Side-chain replacements in a nanobody against a putative pterin-4-alpha-carbinolamine dehydratase

The target, a putative pterin-4-alpha-carbinolamine dehydratase: MTDLIPLEQAHCLPRKGSDHKLGEARLAELLPQVPGWELAEAGMALTRTFRFADYYHTLAFVNALAWIAHREDHHPDLGVHYDRVVVRYSTHDVGGLSENDFICAAKTARLYDQGITA

The starting nanobody, numbered sequentially like the target: QVQLQESGGGLVQPGGSLRLSCAASGRTDNILYASWFRQAPGKEREFVAVARTSDGKTFYADSVQGRFTVSRDDAKNTVYLQMNSLKPEDTAVYYCAIILQVSGDTYKAYWGQGTQVTVSA

The predicted pose of the binder on its target:
Amino acid sequence: MTDLIPLEQAHCLPRKGSDHKLGEARLAELLPQVPGWELAEAGMALTRTFRFADYYHTLAFVNALAWIAHREDHHPDLGVHYDRVVVRYSTHDVGGLSENDFICAAKTARLYDQGITA
Amino acid sequence: QVQLQESGGGLVQPGGSLRLSCAASGRTDNILYASWFRQAPGKEREFVAVARTSDGKTFYADSVQGRFTVSRDDAKNTVYLQMNSLKPEDTAVYYCAIILQVSGDTYKAYWGQGTQVTVSA
Repeated sequence: MTDLIPLEQAHCLPRKGSDHKLGEARLAELLPQVPGWELAEAGMALTRTFRFADYYHTLAFVNALAWIAHREDHHPDLGVHYDRVVVRYSTHDVGGLSENDFICAAKTARLYDQGITA
Repeated sequence: QVQLQESGGGLVQPGGSLRLSCAASGRTDNILYASWFRQAPGKEREFVAVARTSDGKTFYADSVQGRFTVSRDDAKNTVYLQMNSLKPEDTAVYYCAIILQVSGDTYKAYWGQGTQVTVSA
């Protein structure tokens, strides 16, 4: 068993090919480590909705999240609304979920918990 | 919405056994996976074992394979971890977690509060 580090402290790596797709046991191991996130689309995506007081704060979060996505070279799909953002991670090159999805989910949640508006 | 409470921890000598329990309450229909994690002092939380509820298939961390067994009692909404041949390196706080279906194709994880296991002579 490899030592675990906090997911938000890890960094995304290039993930190409189906051998980087997470299997069922690994998904069951990782999902509890990103509380608030859901496995969706029959295990093909990791989603969470983040809520805000208004559109300004919603877009501020989106811009901060874009910075994380840029630094990690791993990008979510976003549904941006007046007072919420639906964040969806998946890894196209593996046809499902990879470690990168969980790493970025953890960083996204950390960003939210730190209070972008604070 | 769902609460998990671990019990059964304690002090045990090397080579001994313990059985941990994790009682689930609240909205517990549609539990898909039940798992155990542990965290030793100064270390990160690590995976121990998981059971899939649909067919009972289990997966274990290499460090506990052959010594630990995860099981469920559906009638009691309780998950167990039978720990045999305990070693000092098994000393940790043990946490249970479940993955629950929250809608048609989505699942969410929930954590318990932990129970201390200490293995020492």

All structures and changes in binding described here come from computation, and none from experiment.

Ala97Val, at the base of the nanobody's CDR3, is predicted to strengthen binding. The starting design has no reliably modelled position on the target, whereas this variant docks with Val97 against Pro32 in a target helix. The added methyl groups plausibly help it reach the nonpolar proline ring. This becomes the best design so far.

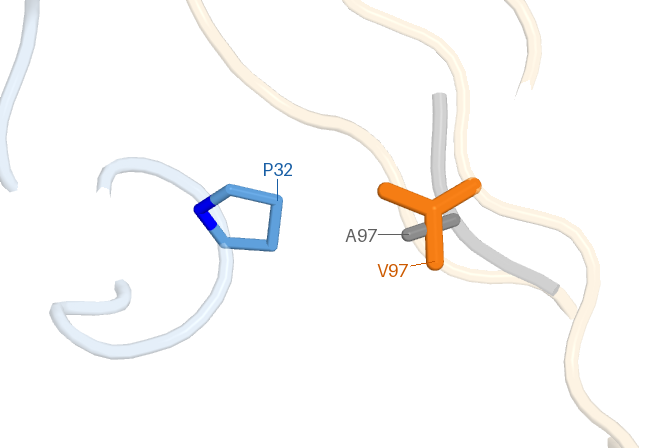
Ala97Val near the target's Pro32, with the old side chain in gray, the new one in orange and target residues in blue. In every panel, a dashed line is a polar contact in that particular model; the text follows the consensus of the predictions, so the two can differ.

Val97Lys is predicted to weaken binding sharply. The valine's contact with the target's Pro32 gives way to an uncertain docking, probably because a long, charged side chain suits this nonpolar spot poorly. Valine stays.

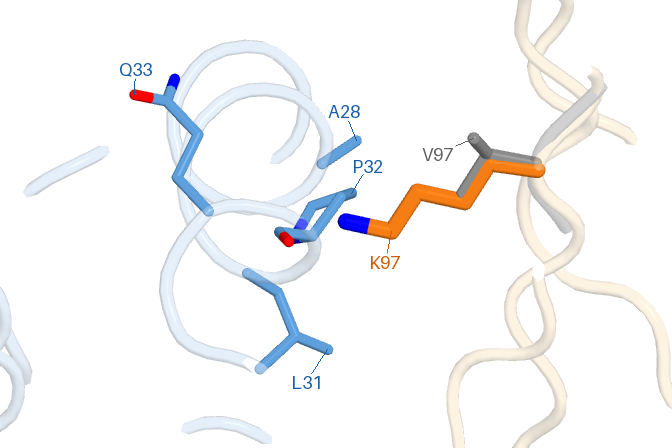
Val97Lys laid onto the earlier design's pose, with the target's Ala28, Leu31, Pro32 and Gln33.

With Val102His + Lys108Tyr in CDR3, predicted binding is far weaker and the complex is no longer well defined. Val102 has no lasting target contact, while Lys108 lies against the target's Glu38. Losing a positive charge beside that acid could be costly, but the two replacements cannot be judged separately.

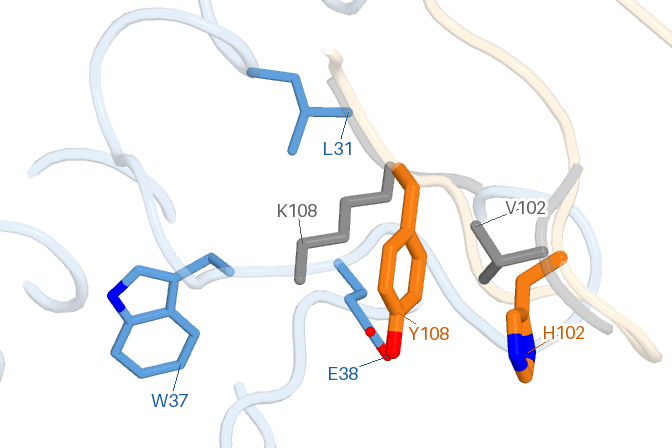
Val102His + Lys108Tyr laid onto the earlier design's pose, with the target's Leu31, Trp37 and Glu38.

Phe59Val in CDR2 leaves predicted binding about the same. The phenylalanine rests on the target's Ala25, which valine only grazes, and the nanobody's Tyr107 picks up a contact with the target's Ala42. Either the ring matters little or the new contact compensates. Phe59 is retained.

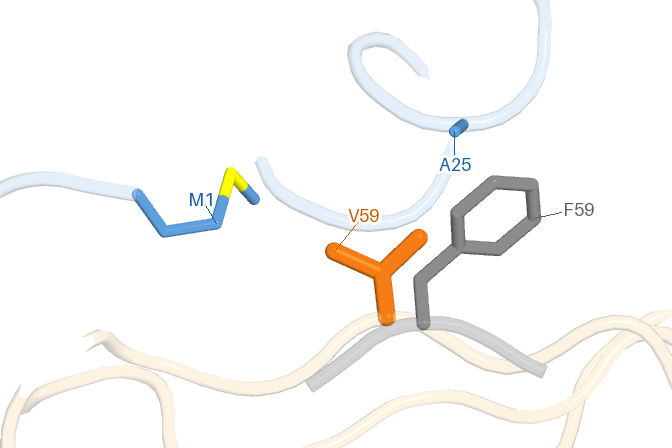
Phe59Val with the target's Met1 and Ala25.

Val102Tyr + Asp105Leu is predicted to weaken binding greatly, and the docking becomes unreliable. In the best design so far, Asp105 of CDR3 lies against the target's Glu41 and Ala42 and hydrogen-bonds to their backbone through both its own backbone and its side chain. A leucine side chain cannot make such bonds, though Tyr102 may share the blame.

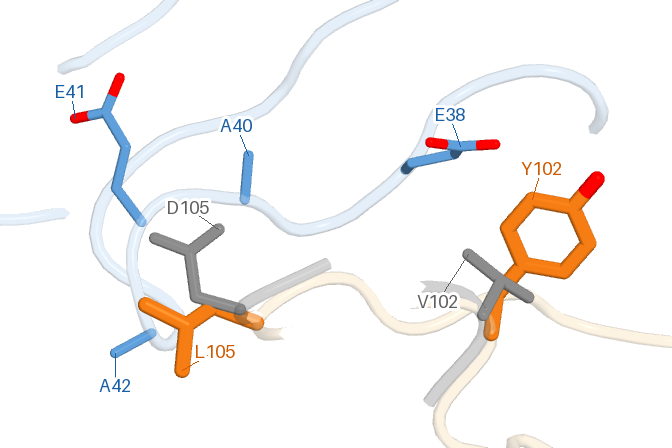
Val102Tyr + Asp105Leu with the target's Glu38, Ala40, Glu41 and Ala42.

Thr106Trp also brings a large drop in predicted binding. The small, polar threonine of CDR3 sits against Glu38 on a target strand, while the tryptophan variant finds no clear placement. The bulky indole may be hard to accommodate there.

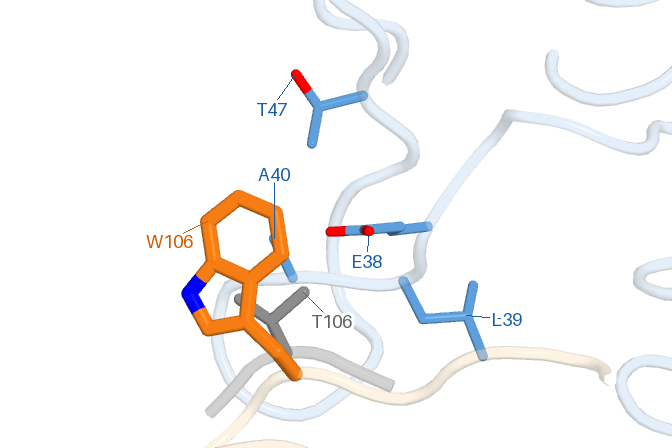
Thr106Trp with the target's Glu38, Leu39, Ala40 and Thr47.

Leu100Met makes little difference to predicted binding. Neither side chain touches the target consistently, so exchanging these similar hydrophobic residues in CDR3 has little to disturb. The leucine is kept.

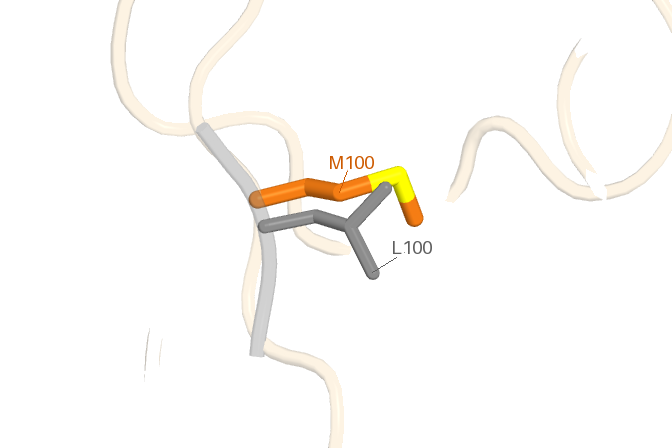
Leu100Met, with no target residue near enough to be drawn.

For Thr106Ile + Ala109Leu, the prediction is much weaker binding, with no dependable docking. Thr106 touches the target's Glu38, and Ala109, also in CDR3, nestles against the target's Leu31 and Pro32. Isoleucine removes a hydroxyl beside an acid and leucine adds bulk against the helix; either could be responsible.

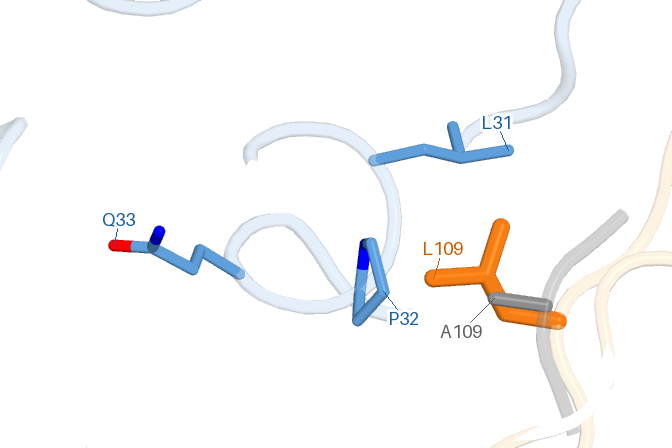
Ala109Leu laid onto the earlier design's pose, with the target's Leu31, Pro32 and Gln33.

Lys108Asp is predicted to weaken binding severely, leaving the nanobody's position unresolved. The lysine lies against the target's Glu38, so aspartate would bring like charges together. Repulsion is the natural inference.

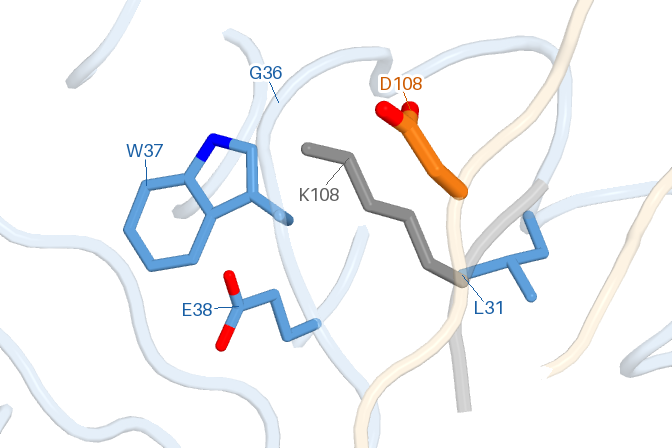
Lys108Asp with the target's Leu31, Gly36, Trp37 and Glu38.

Ile99Val is predicted to weaken binding. Ile99 of CDR3 covers a nonpolar patch formed by the target's Ala28, Leu31 and Pro32, and with valine the docking becomes doubtful. Being just one carbon smaller may leave the patch poorly filled.

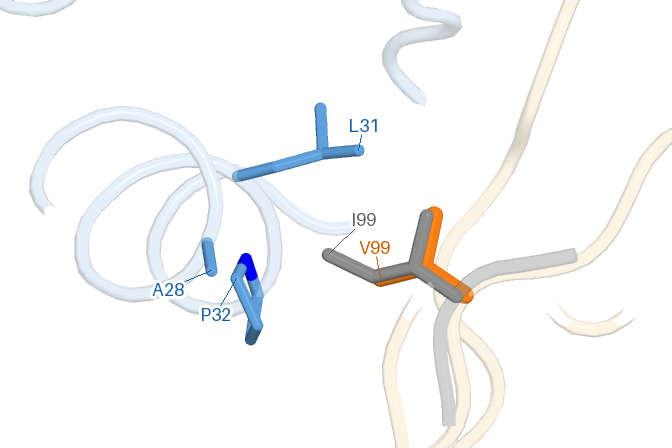
Ile99Val with the target's Ala28, Leu31 and Pro32.

Predicted binding falls steeply with Val97Phe, and no trustworthy complex emerges. Phenylalanine is nonpolar like the valine that meets the target's Pro32, but much larger. Taken with alanine and lysine, this suggests that the position needs a hydrophobic side chain of just the right size.

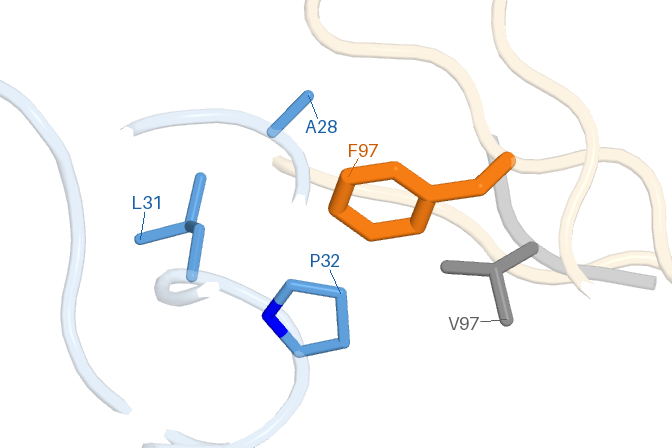
Val97Phe with the target's Ala28, Leu31 and Pro32.

Tyr33Asp + Asp105Tyr is predicted to weaken binding greatly, and the docking is again uncertain. Tyr33 of CDR1 hydrogen-bonds to the target's Glu24 and rests against that residue and Ala28, while Asp105 holds the target backbone at Glu41 and Ala42. Both sites change at once, so their shares are unclear.

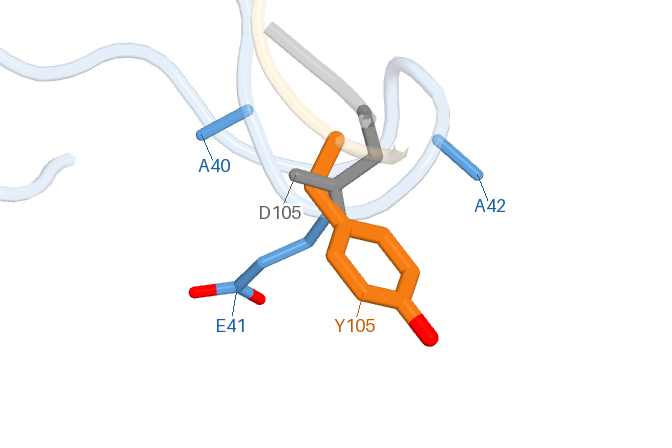
Asp105Tyr, from the paired replacement, with the target's Ala40, Glu41 and Ala42.

Asp105Tyr alone is predicted to weaken binding, though less drastically than the pair. It too lacks a reliable docking. Tyrosine probably cannot reproduce the short aspartate's hydrogen bonds to the target backbone at Glu41 and Ala42, and the milder loss suggests that Tyr33Asp adds a cost of its own.

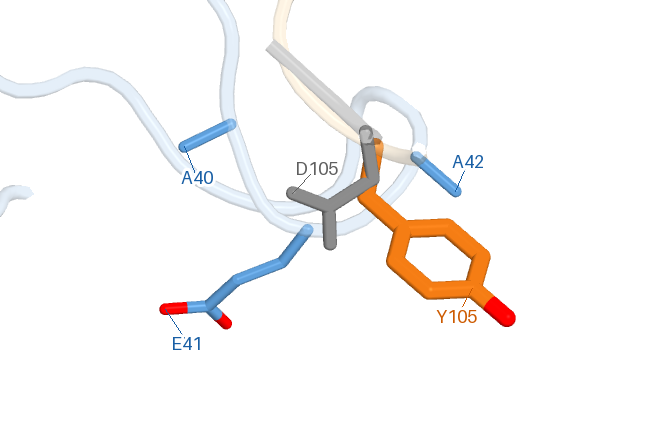
Asp105Tyr alone, with the target's Ala40, Glu41 and Ala42.

Thr106Asn is predicted to strengthen binding. Where threonine only leans on the target's Glu38, asparagine hydrogen-bonds to it and also touches Ala40; an amide is a good donor for a carboxylate. The nanobody's Lys108 gains contact with the target's Gly36, while its Asp105 loses close contact with the target's Glu41 and Ala42 and the backbone-to-backbone bond with Ala42. The trade appears worthwhile, and this is now the best design so far.

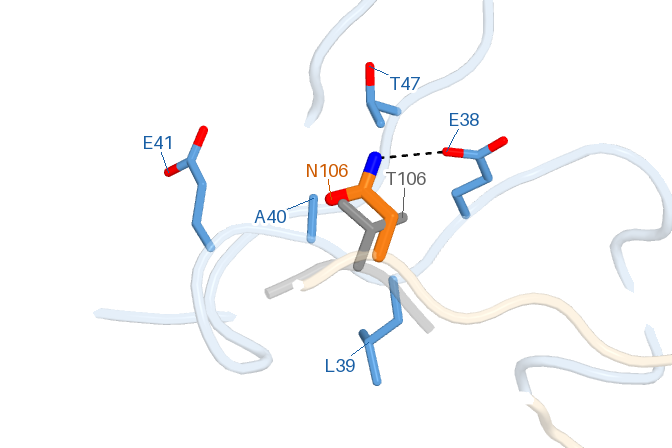
Thr106Asn with the target's Glu38, Leu39, Ala40, Glu41 and Thr47.

Asn106Met causes a large loss of predicted binding, along with any clear docking. Methionine cannot donate the asparagine's hydrogen bond to the target's Glu38. As with tryptophan, a larger, more hydrophobic side chain seems ill suited to this polar site.

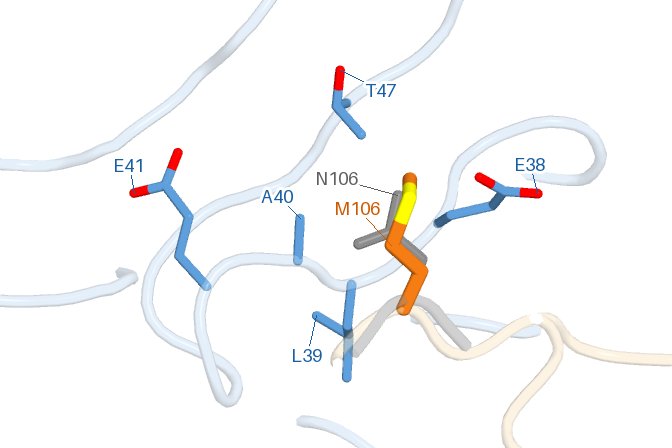
Asn106Met with the target's Glu38, Leu39, Ala40, Glu41 and Thr47.

With Gln101Arg + Lys108Arg in CDR3, predicted binding strengthens. Position 101 has no persistent target contact before or after. Lys108 touches the target's Gly36 and Glu38, whereas Arg108 gives up Gly36 and forms a salt bridge with Glu38. Pairing a guanidinium with a carboxylate is a plausible source of the gain, although neither replacement is tested alone. Both are carried forward.

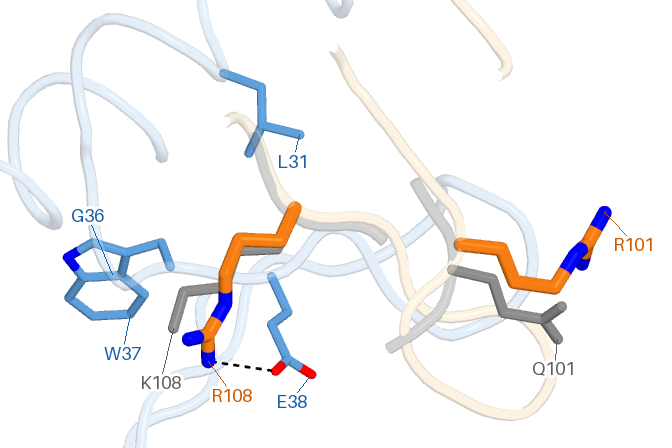
Gln101Arg + Lys108Arg with the target's Leu31, Gly36, Trp37 and Glu38.

Ala109Val is predicted to weaken binding sharply, and the complex becomes ill defined. The alanine's methyl group meets the target's Leu31 and Pro32, apparently with no room to spare. Crowding would also fit the earlier result for the pair containing Leu109.

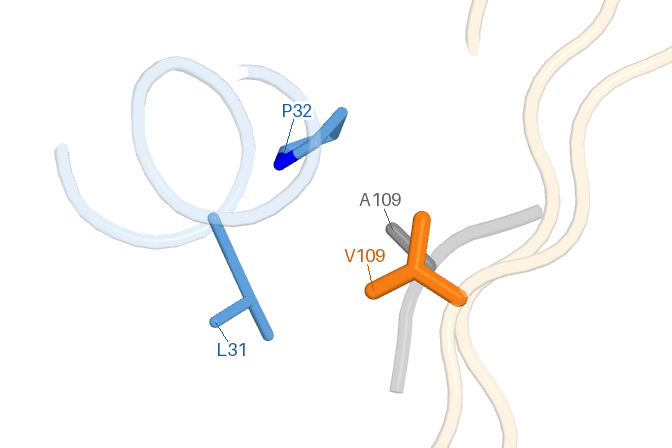
Ala109Val with the target's Leu31 and Pro32.

Tyr107Leu in CDR3 is predicted to strengthen binding. Both residues rest against the target's Leu39 and hydrogen-bond to it backbone to backbone, so these contacts do not explain the gain. The nanobody's Asn106 now also touches that leucine, perhaps because the loop settles closer to the strand. This becomes the best design so far.

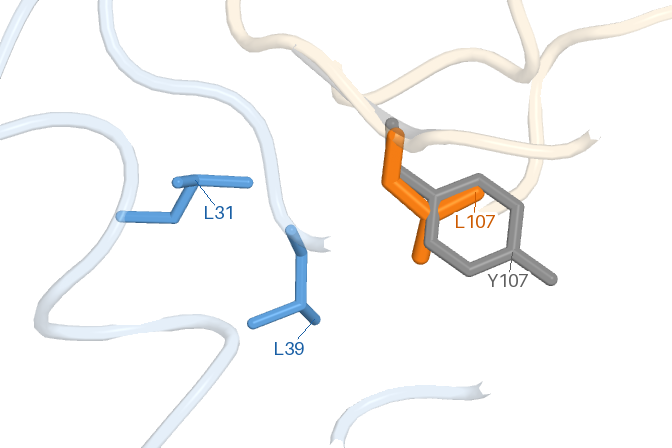
Tyr107Leu with the target's Leu31 and Leu39.

Tyr33Asp alone is predicted to weaken binding greatly. Tyrosine hydrogen-bonds to the target's Glu24 and lies against it and Ala28, whereas aspartate only brushes Ala28. The nanobody's Asn106 also loses its contact with the target's Leu39. Removing the ring and placing a negative charge near Glu24 probably both hurt, and Tyr33 stays.

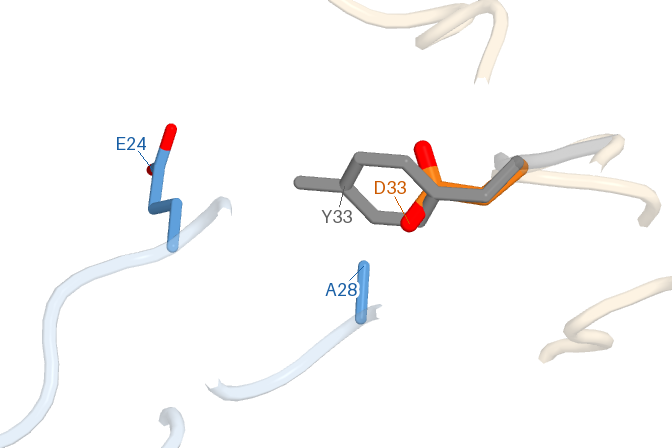
Tyr33Asp with the target's Glu24 and Ala28.

The best design overall carries Ala97Val + Gln101Arg + Thr106Asn + Tyr107Leu + Lys108Arg. It is predicted to bind far more strongly than the starting nanobody, with moderate confidence in the modelled interface.

Its sequence is: QVQLQESGGGLVQPGGSLRLSCAASGRTDNILYASWFRQAPGKEREFVAVARTSDGKTFYADSVQGRFTVSRDDAKNTVYLQMNSLKPEDTAVYYCVIILRVSGDNLRAYWGQGTQVTVSA

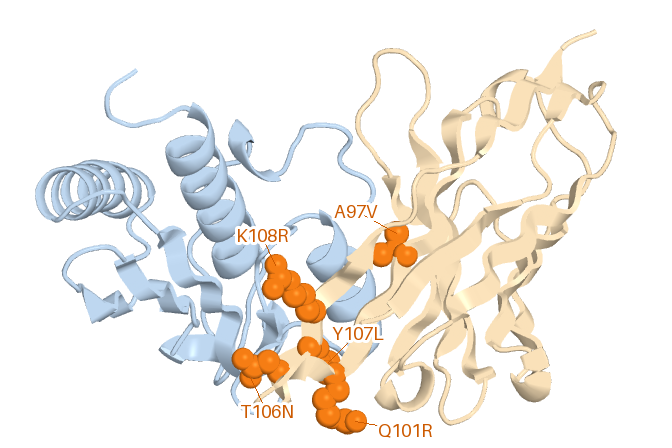
The final complex, with the target in pale blue, the nanobody in pale orange and the side chains that differ from the start as orange spheres.

On this target, the predictions favor closely fitted nonpolar side chains over the helical patch of Ala28, Leu31 and Pro32. The nanobody supplies Val97, Ile99 and Ala109, joined at Pro32 by its framework residues Phe37 and Trp111, which are not varied here. Along the target's strand, the predictions favor a compact hydrogen-bond donor, Asn106, and a positive charge, Arg108, facing Glu38, with Leu107 lying against Leu39 and pairing with its backbone. The target's Glu24 is likewise met by a donor and a positive charge, the nanobody's Tyr33 and its untested Arg52.

Nanobody positions 59 and 100 tolerate the replacements tried. Asp105 is worth keeping, given the earlier variants, although it is not among the final design's steady contacts. The predictions argue against acids at nanobody positions 33 and 108, large hydrophobic side chains at 106, charge or an aromatic ring at 97, a smaller side chain at 99, and extra bulk at 109.